# Side-chain swaps in a minibinder against a VapC family toxin

The target is a bacterial VapC family toxin from a type II toxin-antitoxin system.

Target sequence: MSSREATGLVLLDTHTWIWLMEGLADRLGTSTRRLIDEAARMASVRVSAMSIWEIAMLESRGRITLSLDCRAWIRRALTAPGLQLQPLTPDIAIESTRLPGDPGRDPVDRILLATARLSGGTLVTQDDRLLDYAATGRLRAVPCTPRG

Starting binder: MTVEELLKMSDEELMEAVDKDFDSIVEAVKEVMKDGSRAKFFRLWMKLSEAEESEDATEKVKKRAEKLLEILSKQ

In silico complex, binder last:
Amino acid sequence: MSSREATGLVLLDTHTWIWLMEGLADRLGTSTRRLIDEAARMASVRVSAMSIWEIAMLESRGRITLSLDCRAWIRRALTAPGLQLQPLTPDIAIESTRLPGDPGRDPVDRILLATARLSGGTLVTQDDRLLDYAATGRLRAVPCTPRG
Amino acid sequence: MTVEELLKMSDEELMEAVDKDFDSIVEAVKEVMKDGSRAKFFRLWMKLSEAEESEDATEKVKKRAEKLLEILSKQ
């Protein structure tokens, strides 16, 4: 399961999820959109519980504006077919404290990296630090936006 | 009505179209289901959710938005 399904599971970071749901998918490159399309057909798109916390925190502090009030937005975005919540499991929490190499100190970043590693999935992010970490062979990751 | 026209509608335009052009919206929703673009799918999902959640929407519009979401959920 893990090696074959690992090519199909796609974990979105928080910004990618917002962009996808809010009509800003032109910020996603063609190959990244195809990856998401394939994963969604197999109900294999995941969003981390930490992204829910991050969205709610950003909205509560006025840093983002959502198309619905925060509770409704989260409920509707999580129930869209093809996408599922990835809970913060004990295994993910523990893995996040034991990541090899130099993953940095941000807890949300560490949870995302651990989630992608344990699931064998592909992380979609525009964060260069996470992409650089993945490039050392620690997990699969792709950028949201192509160069150019 | 095309999917692109539907996705460009304001909230007010969408609610009016749901009320008055329902059959055209049903056809656009079916086109999204055939197309396979999840970017279009998710955005349409959220737009119809906004219509169903709107305090400005009539009960007719809310029920029709719910039906459109049910059609999308069969993917």

All structures and binding outcomes here are computed predictions, not measurements.

## Leucine in place of Ala39, proline in place of Glu53

The predicted effect of these swaps is much weaker binding. In the binder's third helix, Leu39 gains packing against target Arg33 and Ile36, but Pro53 loses the glutamate's salt bridges to target Arg75 and Arg76. Proline may also disturb the helix. The starting design remains the running best.

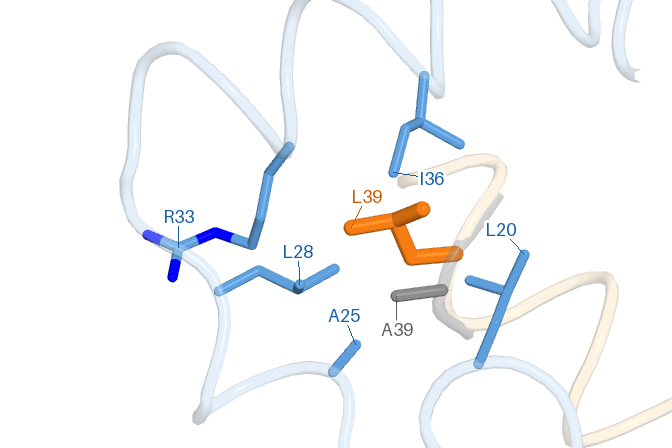
Leucine in place of Ala39 near target Leu20, Arg33 and Ile36, with the old side chain gray, the new one orange and target residues blue. Each close-up shows one of several predicted models, with close polar atoms joined by dashes; the text counts only contacts that most of the models share.

## Glutamine in place of Glu53, phenylalanine in place of Leu69

The modelled complex seems about as tightly bound. Gln53 gives up both salt bridges, while Phe69, in the fourth helix, settles against target Arg76. Binder Ser49 also gains a hydrogen bond to that arginine. These gains may offset the loss. Neither swap is kept.

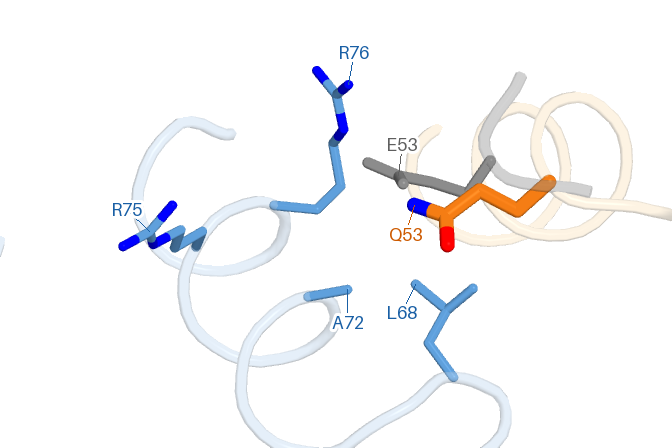
Glutamine in place of Glu53, with target Leu68, Arg75 and Arg76.

## Arginine in place of Ser37, asparagine in place of Arg38

This change is predicted to hurt binding badly. Arg37, in the loop before the third helix, reaches target Ala40 and Pro81. Asn38, however, lacks the old arginine's hydrogen bonds to target Asp37 and Pro81, and the new packing apparently does not compensate. The running best is unchanged.

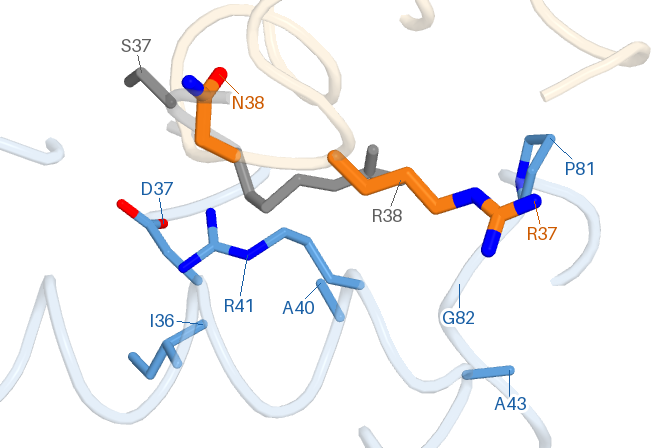
Arginine in place of Ser37 and asparagine in place of Arg38, with target Asp37, Ala40 and Pro81.

## Lysine in place of Phe41, histidine in place of Glu53

The predicted association deteriorates sharply. No reliable bound arrangement emerges, so the new contacts are unknown. The swaps remove a ring that rested on target Pro81 and an acid that paired with target Arg75 and Arg76, and either loss could matter. Both are dropped.

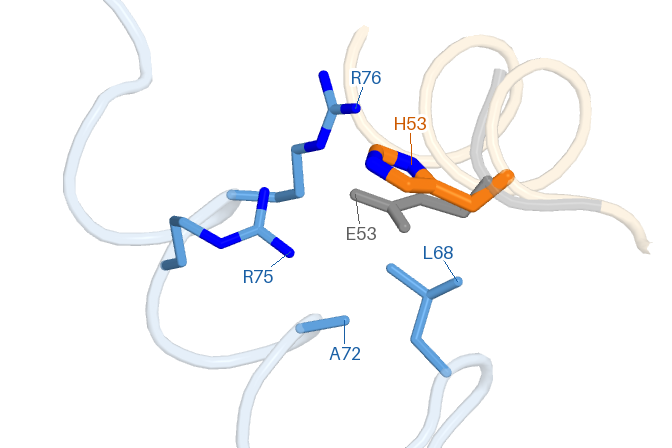
Histidine in place of Glu53, overlaid on the running best's pose, with target Arg75 and Arg76.

## Aspartate in place of Gly36, phenylalanine in place of Trp45

Predicted recognition of the target is poorer. Phe45 still covers target Thr79, Ala80 and Pro81, but lacks the ring NH with which tryptophan bonds to the backbone of target Arg76. Asp36 adds a backbone hydrogen bond with target Arg41, while binder Arg38 loses its bond to Pro81. The lost bonds may outweigh the new one, and the variant is set aside.

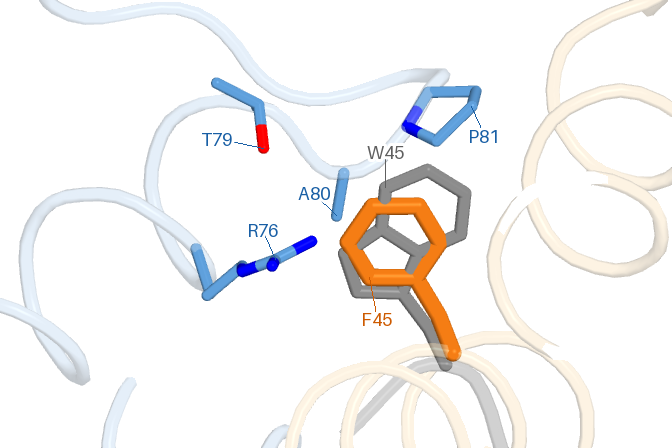
Phenylalanine in place of Trp45, with target Arg76, Thr79, Ala80 and Pro81.

## Glutamate in place of Arg38, aspartate in place of Glu53

Here the swaps lower predicted binding greatly. Glu38 loses the hydrogen bond to target Pro81 and puts a negative charge beside target Asp37, which may repel it. The shorter Asp53 still pairs with target Arg76 but no longer reaches Arg75 or Leu68. The running best stands.

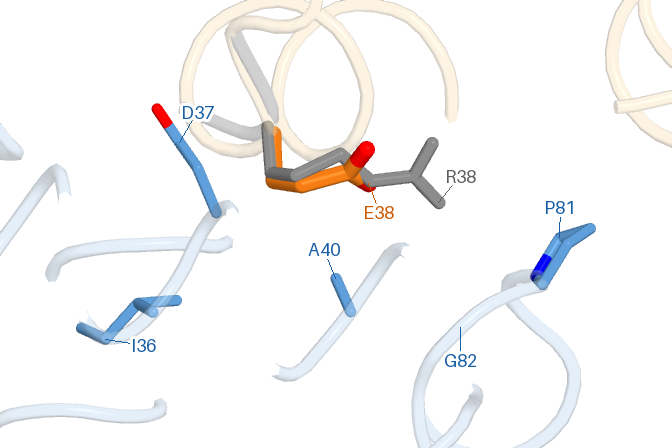
Glutamate in place of Arg38, with target Asp37, Ala40 and Pro81.

## Glutamate in place of Arg38, aspartate in place of Glu50

Binding is expected to get much weaker. The complex cannot be modelled with confidence, so any explanation is tentative. Glu38 may again sit poorly near target Asp37, and Asp50 offers less carbon chain than the glutamate that lay against target Ser67 and Leu68. Neither swap carries forward.

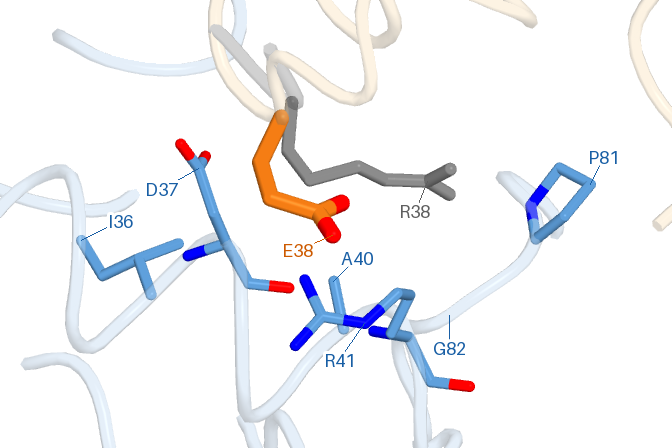
Glutamate in place of Arg38, overlaid on the running best's pose, with target Asp37 and Pro81.

## Histidine in place of Ser37, tryptophan in place of Met46

The complex is predicted to be far more loosely bound, and its arrangement is uncertain. Binder Ser37 only grazed the target, whereas Met46 nestled among target Met21, Trp73, Arg76 and Ala77. A rigid double ring may not fit where flexible methionine did, though His37 could also contribute. Both are discarded.

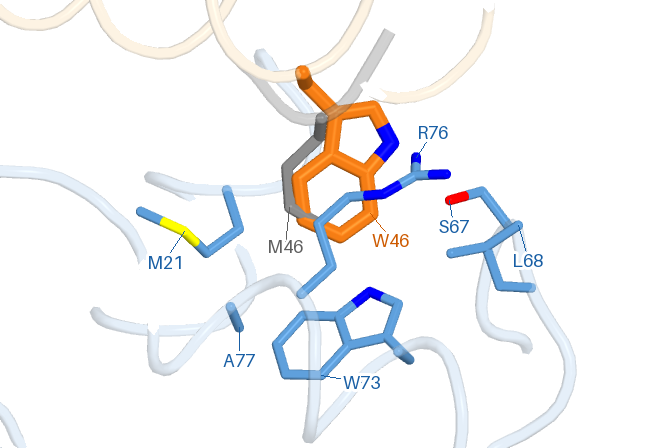
Tryptophan in place of Met46, with target Met21, Trp73, Arg76 and Ala77.

## Serine in place of Glu52, arginine in place of Glu53

This change hurts computed binding severely. Both glutamates paired with target Arg76. Ser52 hardly reaches it, and Arg53 turns to target Asp69 and Ala72. Binder Glu66 picks up a salt bridge to Arg76, but this seems a poor exchange for two acids facing a positive patch. The running best stays.

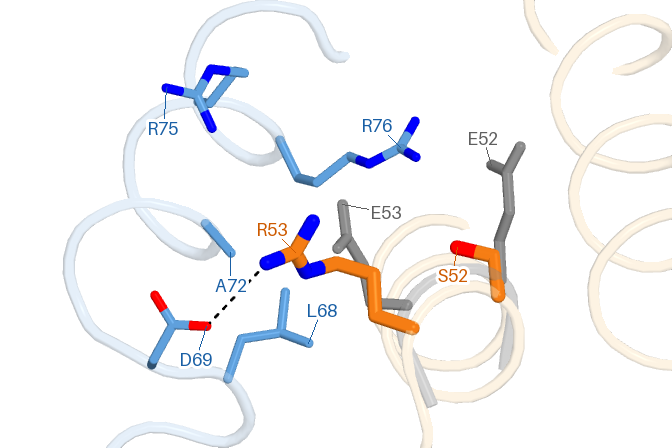
Serine in place of Glu52 and arginine in place of Glu53, with target Asp69, Arg75 and Arg76.

## Phenylalanine in place of Arg43, lysine in place of Glu52

The modelled association seems to deteriorate. Phe43 lies against target Glu22 and Gly23, as arginine did. Lys52 loses the salt bridge to target Arg76, and binder Glu50 loses its hydrogen bond to target Ser67. Charge reversal beside Arg76 is a plausible cause, though it is not isolated. The variant is dropped.

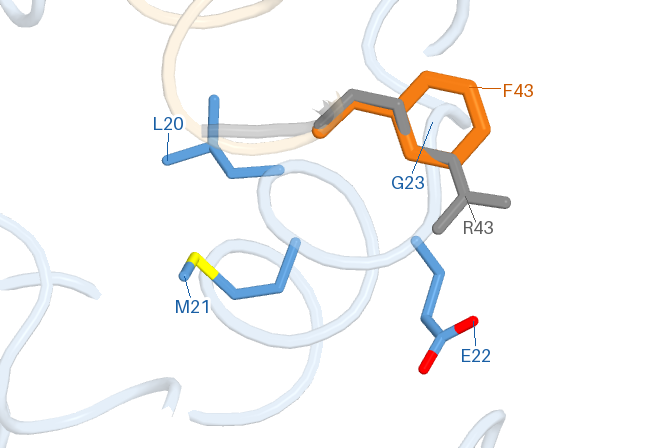
Phenylalanine in place of Arg43, with target Glu22 and Gly23.

## Tyrosine in place of Phe41, lysine in place of Leu69

Recognition is predicted to be much poorer. Neither new side chain holds a steady contact, so position 41 no longer rests on target Pro81. The salt bridge from binder Glu52 to target Arg76 also disappears, perhaps because Lys69 brings a competing positive charge nearby. Neither swap is retained.

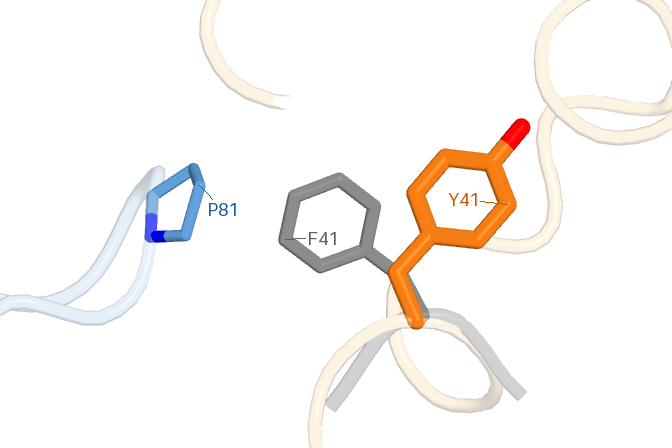
Tyrosine in place of Phe41, with target Pro81.

## Asparagine in place of Phe41, alanine in place of Glu53

Here computed binding falls steeply. Small, polar Asn41 leaves target Pro81, and Ala53 only brushes target Leu68, with no salt bridges. Contacts thin at both ends of the helix, which probably explains the decline. The starting design is still the running best.

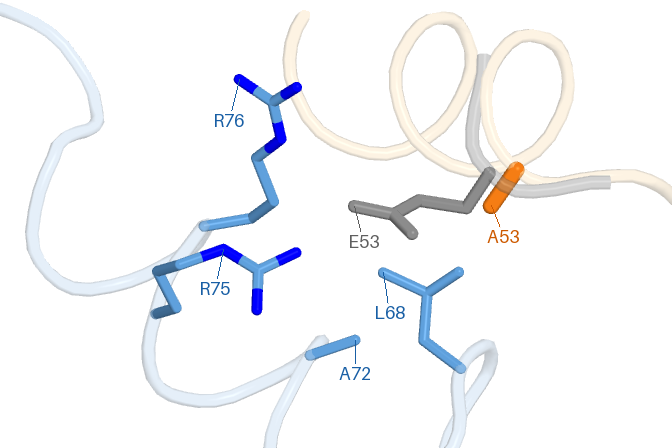
Alanine in place of Glu53, with target Leu68, Arg75 and Arg76.

## Histidine in place of Arg43, leucine in place of Glu50

The predicted effect is stronger binding. His43 keeps the contacts with target Glu22 and Gly23. Leu50 stays against target Ser67 and Leu68, although the hydrogen bond to Ser67 is gone. A nonpolar side chain may suit Leu68 better than a charged one, but the contacts do not reveal which swap helps. This variant becomes the running best.

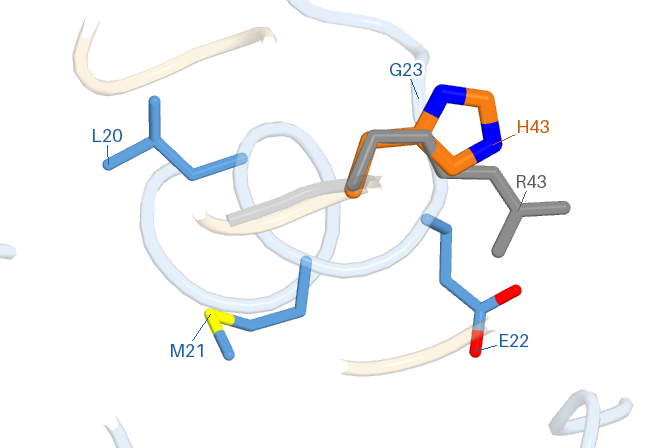
Histidine in place of Arg43, with target Glu22 and Gly23.

## Alanine in place of Arg38, tryptophan in place of Phe42

The modelled complex seems more tightly bound. Trp42 keeps the phenylalanine's contacts with target Leu20, Met21 and Leu83, leaves Ala80, and extends to Ile36, Ala40, Val45 and Gly82. It also hydrogen-bonds to the backbone of target Pro81.

Ala38 gives up packing against target Asp37 and Ala40 but keeps its backbone hydrogen bond to Asp37. The larger ring plausibly fills this nonpolar pocket better, and alanine may make room for it. Both swaps join the running best.

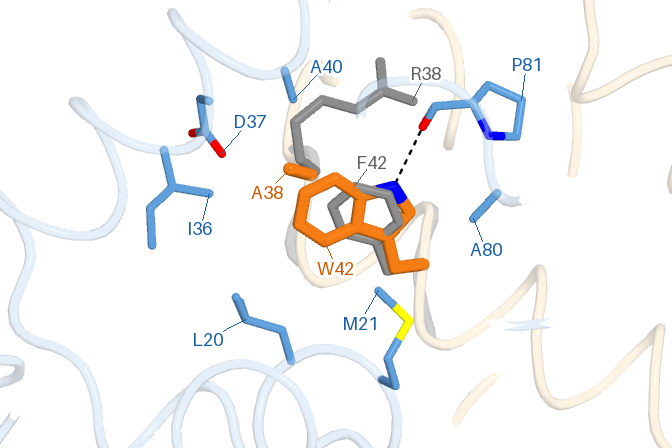
Alanine in place of Arg38 and tryptophan in place of Phe42, with target Leu20, Met21, Ile36, Asp37 and Pro81.

## Isoleucine in place of Phe41, glutamine in place of Glu52

This change is roughly neutral for predicted binding. Ile41 only skims target Pro81, while binder Trp42 gains contact with target Ala80. Gln52 trades the salt bridge to target Arg76 for a hydrogen bond and packing, suggesting that a neutral polar partner can serve here. Neither swap is adopted.

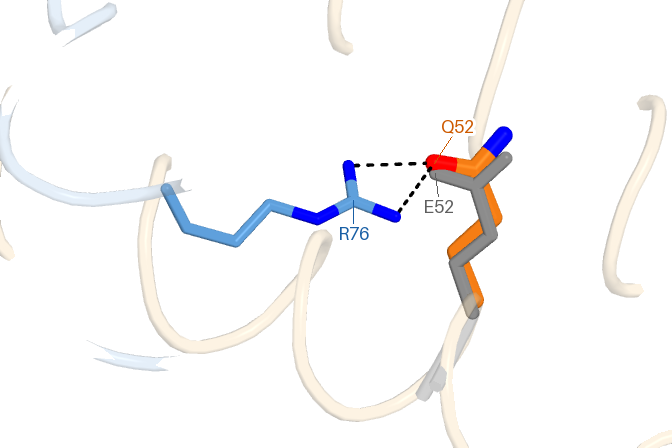
Glutamine in place of Glu52, with target Arg76.

## Isoleucine in place of Ala39, tyrosine in place of Phe41

The predicted association weakens. Ile39 packs against target Leu20, Arg33, Ile36 and Asp37, where alanine made little contact, and Tyr41 stays on target Pro81. Binder His43 slips off target Glu22, but the contacts do not clearly explain the decline. The running best is unchanged.

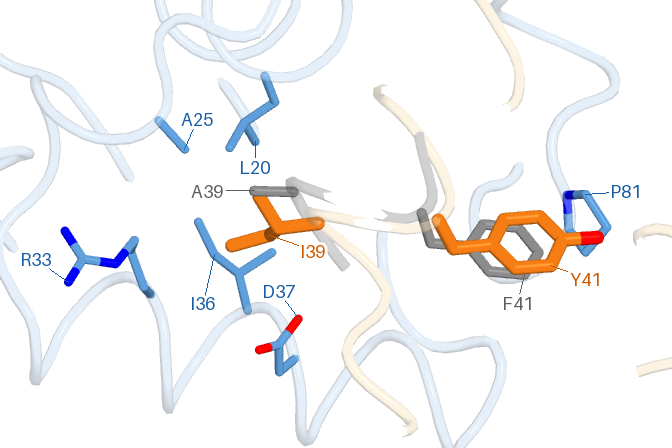
Isoleucine in place of Ala39 and tyrosine in place of Phe41, with target Leu20, Arg33, Ile36 and Pro81.

## What this target favors

The overall best design carries Ala38, Trp42, His43 and Leu50. It is predicted to bind more strongly than the start, with a confidently modelled interface.

Final binder: MTVEELLKMSDEELMEAVDKDFDSIVEAVKEVMKDGSAAKFWHLWMKLSLAEESEDATEKVKKRAEKLLEILSKQ

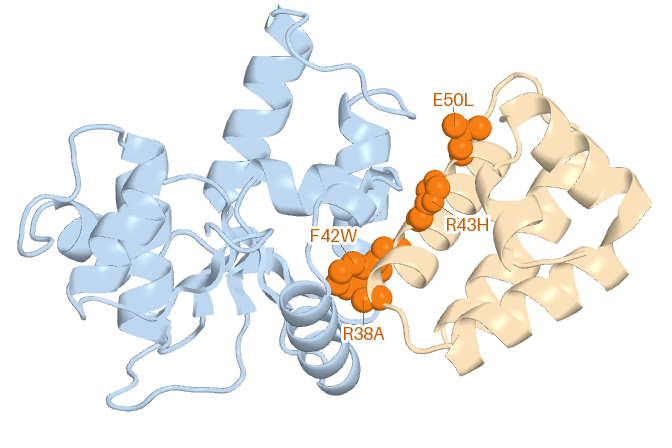
The final complex, with the target pale blue, the binder pale orange and the changed side chains as orange spheres.

The binder's third helix carries the interface. The predictions favor tryptophan at 42, paired with alanine at 38, in the nonpolar pocket around target Leu20, Ile36 and Leu83. They also favor histidine at 43 by target Glu22, paired with leucine at 50 on target Leu68. Binder Trp45, with its hydrogen bond to the target's backbone, and the snugly packed Met46 appear worth keeping.

Position 41 seems to prefer a nonpolar side chain near target Pro81. Glutamates at 52 and 53 suit target Arg76 and, for 53, Arg75, although glutamine is tolerated at either alongside another swap.

The predictions disfavor variants with positive or short side chains at 52 or 53, proline or histidine at 53, glutamate or asparagine at 38, added bulk at 39 or 46, and tyrosine, lysine or asparagine at 41. Every swap was made as part of a pair, so these preferences for single positions remain inferences.